A binder at this site must suit both charged and nonpolar chemistry. The target, translation initiation factor 2 subunit beta from a Nanoarchaeota archaeon, presents lysines and acidic residues beside leucines and aromatic rings. The binder is a nanobody, numbered sequentially along its chain. All structures and binding effects here are computed, and none is measured.

Target sequence: MQSYDELLKRGMAQVPEKTKADDRFEVPKAHVMRAGLKTIVTNFNEIVTALRRKPDHLLKFLLKELATKYEWSGNQLIFQGKFPPELIDKKIDLYVKTYVVCPECKKPDSKIIREGIHSFLKCEACGAKHVISKV

Starting nanobody: QVQLVESGGGLVQVGGSLRLSCVVSGSDEDLSFLGWYRQAPGKRREMVADIDDDGDTVYAGSVKGRFTISRDNAKKTSYLQMNNVKPEDTGVYYCRLLGDYIYWGQGTQVTVSS

Here is the predicted structure of the unmutated complex.
Amino acid sequence: MQSYDELLKRGMAQVPEKTKADDRFEVPKAHVMRAGLKTIVTNFNEIVTALRRKPDHLLKFLLKELATKYEWSGNQLIFQGKFPPELIDKKIDLYVKTYVVCPECKKPDSKIIREGIHSFLKCEACGAKHVISKV
Amino acid sequence: QVQLVESGGGLVQVGGSLRLSCVVSGSDEDLSFLGWYRQAPGKRREMVADIDDDGDTVYAGSVKGRFTISRDNAKKTSYLQMNNVKPEDTGVYYCRLLGDYIYWGQGTQVTVSS
Repeated sequence: MQSYDELLKRGMAQVPEKTKADDRFEVPKAHVMRAGLKTIVTNFNEIVTALRRKPDHLLKFLLKELATKYEWSGNQLIFQGKFPPELIDKKIDLYVKTYVVCPECKKPDSKIIREGIHSFLKCEACGAKHVISKV
Repeated sequence: QVQLVESGGGLVQVGGSLRLSCVVSGSDEDLSFLGWYRQAPGKRREMVADIDDDGDTVYAGSVKGRFTISRDNAKKTSYLQMNNVKPEDTGVYYCRLLGDYIYWGQGTQVTVSS
């Protein structure tokens, strides 16, 4: 008969990898093509899905950060202007630090909630709630 | 459950004017990007105009100065005022909402006749 301590250790070893998955949170790199004076992001929807955020929220952030206009063709997001992939990735990383990762526990398990005119980042891992700016 | 309903399409003479409307229902959130797209026979659906919740607009070059997009947030409605229309403006016009998902209307036909 296994002791209680042995059963507890086995049960703890079977704990879901939630925290390990959070530590392995990875933001997809933007897949960028250039078409003349325009920049095409071919995997925008994949990025939105990976961040568990709304497409309009990320899009508005990027438009303001790149100071540009957009158009949409099929699944492709098109920016006016020439933007290197590194710049787009930097802006996505800034978005993640601002609107996804909890400043207290550094985990990405969060959501954006709105209460009146204020927006908050609510961490579902540690319960912290932080005021964030409207995009 | 989100629905976009276009109205105001029809036949219009070259040089004339037409106003399209798109009413959004079934959304509990404030609307973000409201756009108008069009598709001529044998062509890809292309952006005509877009307006965000701050009122910032973007226009296709072919319609700039002739078309105006606007919105009424209380009515959850976007408008496309089409002035000085040309035969090239003929096509099916689609309303689009970009929010938590991409939503399309069923389209309204605009036909520019000489």

Each variant is built from and compared with the baseline, the best design so far. Substitutions are always in the binder.

## Variant 1

What do E29R and F33Y do in CDR1? Computed binding goes down sharply, and no reliable pose emerges. In the baseline, E29 pairs with target K54, while F33 lies against target D56, L59, K60, L63 and Y70. Arginine may repel the lysine, and the added hydroxyl may fit poorly among the leucines.

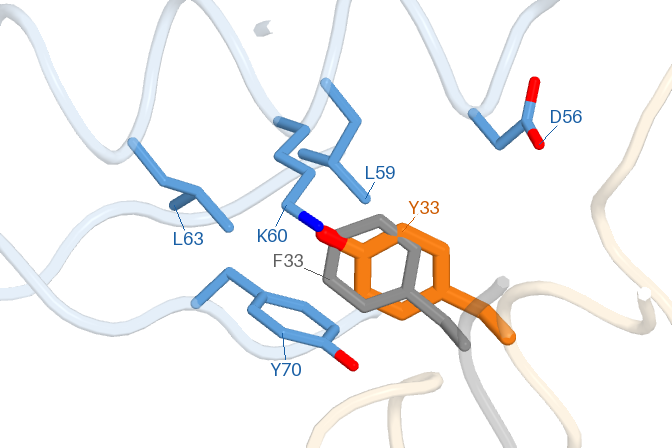
F33Y beside target D56, L59, K60, L63 and Y70, with the old side chain gray, the new one orange and the target blue. These views use one predicted model apiece and draw its polar contacts as dashes; the text counts only contacts that most of the models share.

## Variant 2

How does D50R fare with G99D? The pair is strongly disfavored by the calculation, which cannot place it confidently. Baseline D50 hydrogen-bonds to target Y70, and G99 makes a backbone hydrogen bond with target D56. Arginine could crowd the tyrosine, while the new aspartate could repel target D56.

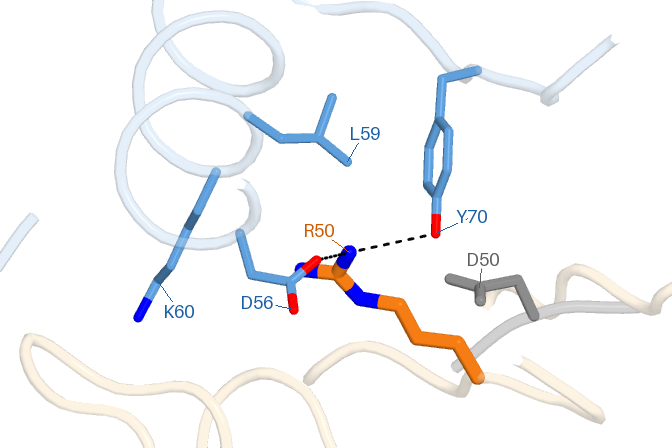
D50R near target D56, L59, K60 and Y70.

## Variant 3

What follows from D54W, T57G and D100E? The result is a predicted loss. Tryptophan gives up D54's salt bridges to target K60 and K64, glycine removes a marginal contact, and E100 still touches target K54. Binder D52 also loses target K60, and R96 and G99 lose hydrogen bonds. New contacts elsewhere apparently do not compensate.

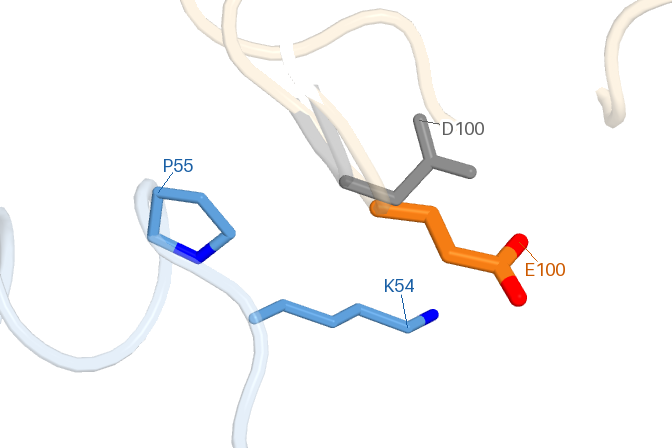
D100E beside target K54 and P55.

## Variant 4

What happens when CDR1 takes D30Q and F33V? The variant is far inferior by the score and has no dependable pose. Glutamine lacks the charge that pairs D30 with target R114, and valine is probably too short to replace the ring against target L59, L63 and Y70.

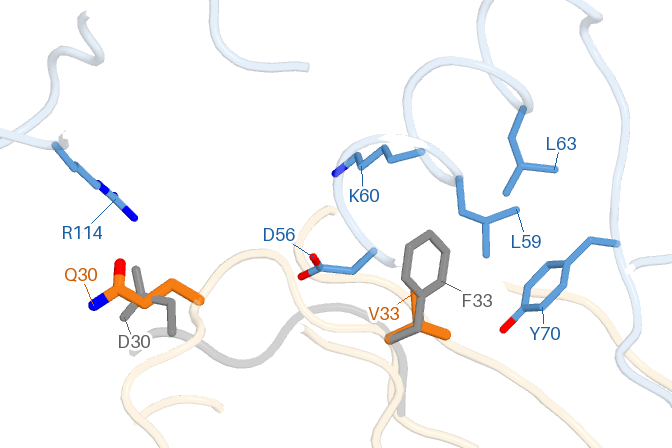
F33V and D30Q overlaid on the baseline pose, with target D56, L59, K60, L63, Y70 and R114.

## Variant 5

How do F33R and L98F compare with the baseline? They are computed to be unfavorable. R33 forms a salt bridge with target D56 but leaves target K60 and L63. F98 keeps leucine's contacts with target P55 and D56 and adds W72. However, binder D53 now sits near target D56, and R96 and G99 lose hydrogen bonds. Repulsion and lost contacts may outweigh the additions.

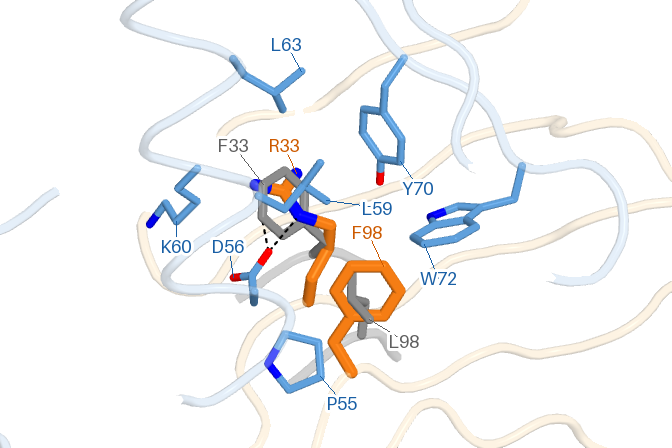
F33R and L98F among target P55, D56, L59, K60, L63, Y70 and W72.

## Variant 6

What do D54N and V58F bring to CDR2? The score is essentially unchanged, and the baseline stays. Neutral N54 forfeits its salt bridges, while the larger F58 extends from target K69 to L63 and Y70. The pose shifts, separating binder D52 from target K60 and binder Y37 from target W72. Added packing may offset these losses.

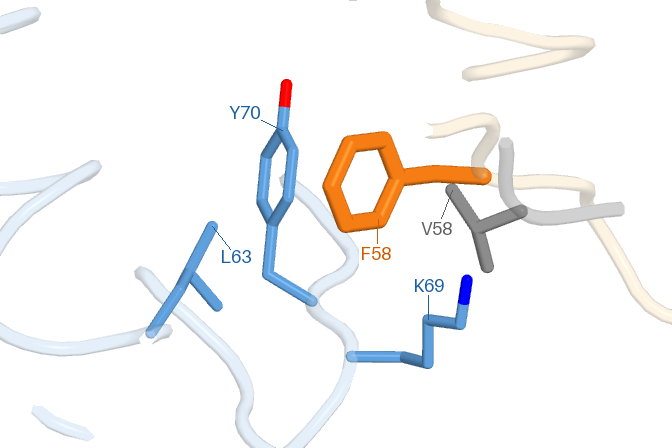
V58F beside target L63, K69 and Y70.

## Variant 7

What is the effect of D52E, L98R and G99N? The predicted loss is large, with no trustworthy pose. E52 keeps the charge that pairs with target K60 but lengthens its reach, and N99 adds a side chain at the backbone bond to target D56. Arginine puts a charge where L98 rests on target P55, a plausible but unisolated cause.

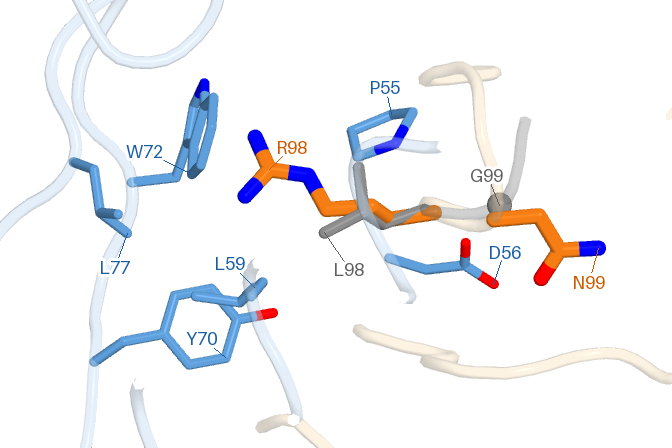
L98R and G99N overlaid on the baseline pose, with target P55, D56, L59, Y70, W72 and L77.

## Variant 8

Where do E29D and D54G lead? Computed binding goes down. The shorter D29 no longer holds target K54, and G54 cannot pair with target K60 or K64. Binder D52 also loses target K60, and I102 leaves target W72. Weaker charge pairing is a likely explanation.

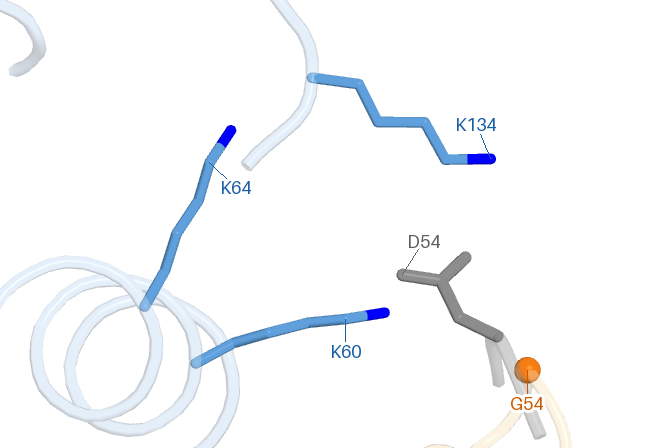
D54G near target K60, K64 and K134.

## Variant 9

How does F33R fare alongside D54E? This variant is inferior by the score. R33 pairs with target D56 and hydrogen-bonds to Y70, but again leaves K60 and L63. E54 turns from target K60 and K64 to K134. Binder D53 again approaches target D56, suggesting that arginine at 33 brings repulsion along with its salt bridge.

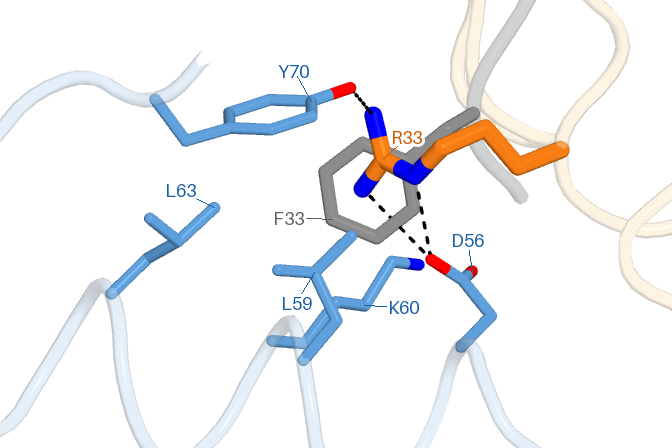
F33R among target D56, L59, K60, L63 and Y70.

## Variant 10

What comes of D30P with Y101G? The pair gives a predicted gain and becomes the baseline. Proline gives up the salt bridge to target R114, and position 101 only grazes target P55, before and after. Binder L98 now also reaches target L59 and W72. Altered loop shape may allow this packing, though neither substitution can be credited alone.

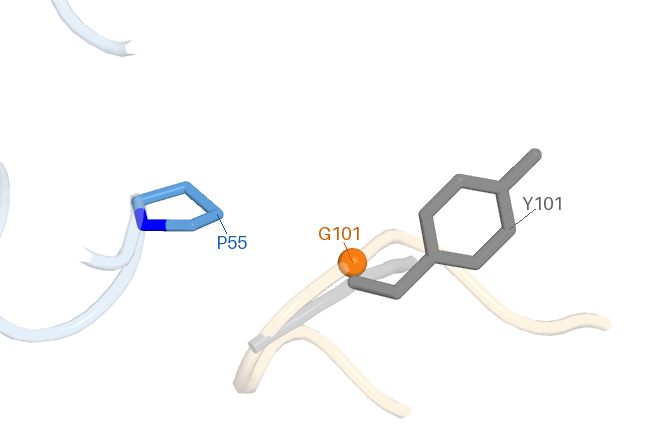
Y101G near target P55.

## Variant 11

What do binder D56N, T57A and G99Q do together? They are disfavored by the calculation. Binder position 56 has no lasting contact either way, A57 loses the backbone hydrogen bond to target K69, and Q99 keeps the one to target D56. Binder V58 gains target Y70, but D52 loses target K60, which may contribute.

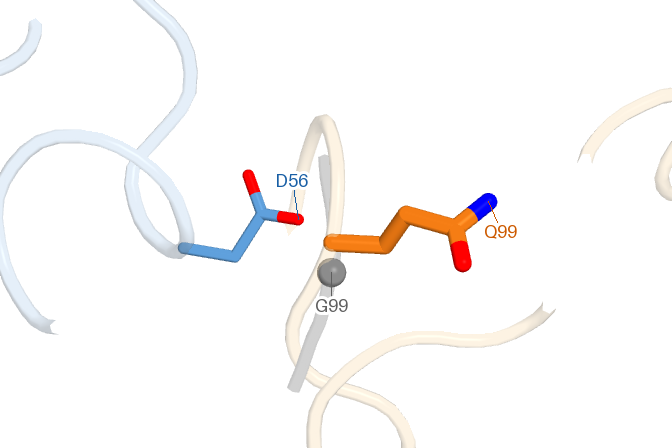
G99Q beside target D56.

## Variant 12

What results from D53Q, R96L and L98V? Computed binding drops steeply. Q53 loses the salt bridge to target K60, L96 trades a hydrogen bond to target Y70 for packing on W72, and the shorter V98 misses target L59. Binder Y37 gains contacts with target E71 and W72, apparently too little to compensate.

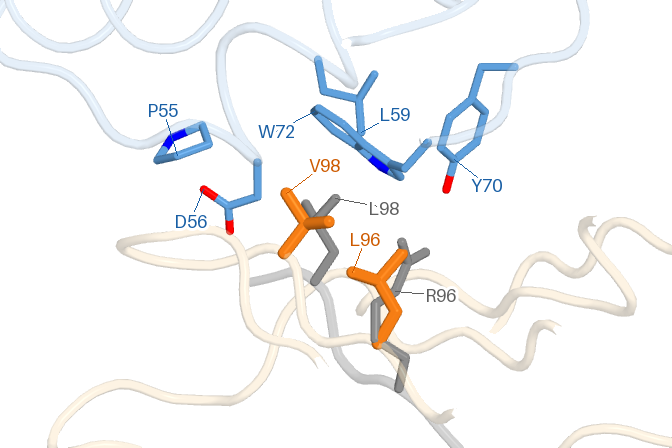
L98V and R96L near target P55, D56, L59, Y70 and W72.

## Variant 13

How do D50S, L98N and I102T perform? They are computed to be highly unfavorable, and the pose is uncertain. Serine may not reach target Y70 as D50 does, and polar asparagine seems ill suited to L98's place against target P55, L59 and W72. I102 has no stable contact to lose.

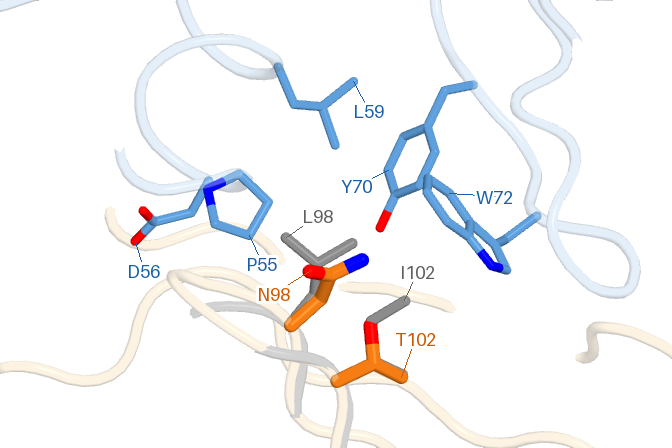
L98N and I102T overlaid on the baseline pose, with target P55, D56, L59, Y70 and W72.

## Variant 14

What about T57A, V58A and G99N? The outcome is a predicted loss. Both alanines keep their predecessors' contacts with target K69, and N99 keeps the backbone bond to target D56. Binder D52 loses target K60, and A58 offers less packing surface, but the contacts do not settle the cause.

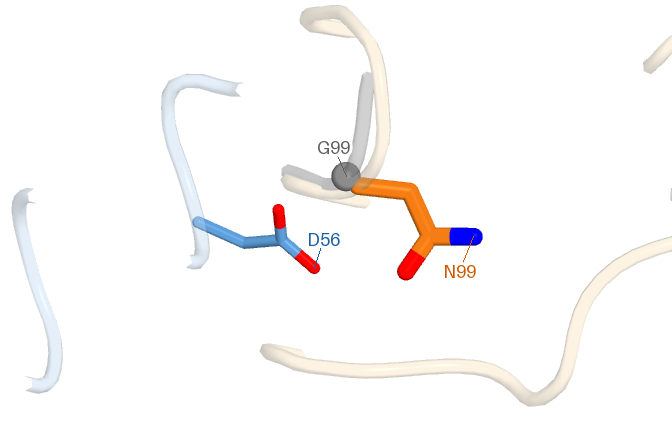
G99N beside target D56.

## Variant 15

What happens with T57A, G99Q and I102V? The variant is superior by the score and becomes the baseline. A57 loses its bond to target K69, Q99 keeps its backbone bond to target D56, and V102 makes no lasting contact. Binder V58 gains target Y70 while L98 leaves target L59, so the contacts do not clearly explain the gain. Variant 11 shares two substitutions, but this one retains binder D56 and the bridge from D52 to target K60, and it adds I102V.

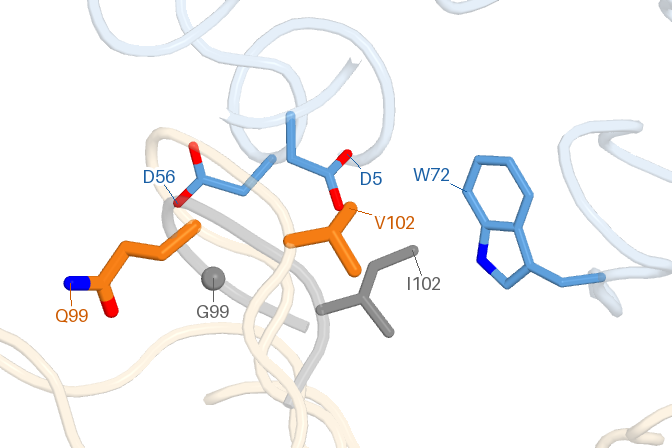
G99Q and I102V with target D5, D56 and W72.

## What the predictions favor

The best design is variant 15, carrying D30P, T57A, G99Q, Y101G and I102V. It is far superior to the start by the score, and its predicted interface is confident.

Final nanobody: QVQLVESGGGLVQVGGSLRLSCVVSGSDEPLSFLGWYRQAPGKRREMVADIDDDGDAVYAGSVKGRFTISRDNAKKTSYLQMNNVKPEDTGVYYCRLLQDGVYWGQGTQVTVSS

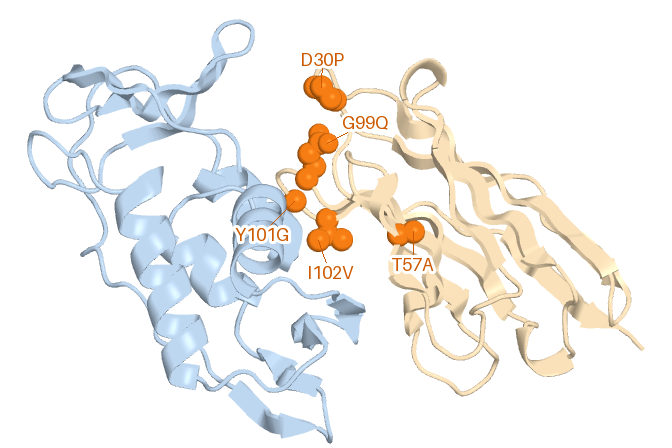
The final complex, with the target pale blue, the binder pale orange and side chains that differ from the start as orange spheres.

Every variant combines substitutions, so preferences at single positions are inferences. The predictions favor a nonpolar core: binder F33 against target L59, L63 and Y70, and L98 against target P55 and W72. Binder V58 covers target K69 and Y70, while Y37 and R96 lie against target W72.

Around this core, they favor binder D50 hydrogen-bonded to target Y70, and aspartates at 52, 53 and 54 facing target K60, although N54 is tolerated alongside F58. Target D56 takes hydrogen bonds from binder S32 and the backbone at 99, where glycine or glutamine can serve. The salt bridge to target R114 appears dispensable.

The calculations argue against replacing binder F33, D50 or L98, especially with charged or smaller side chains, and against stripping negative charge from around target K60 without adding packing in return.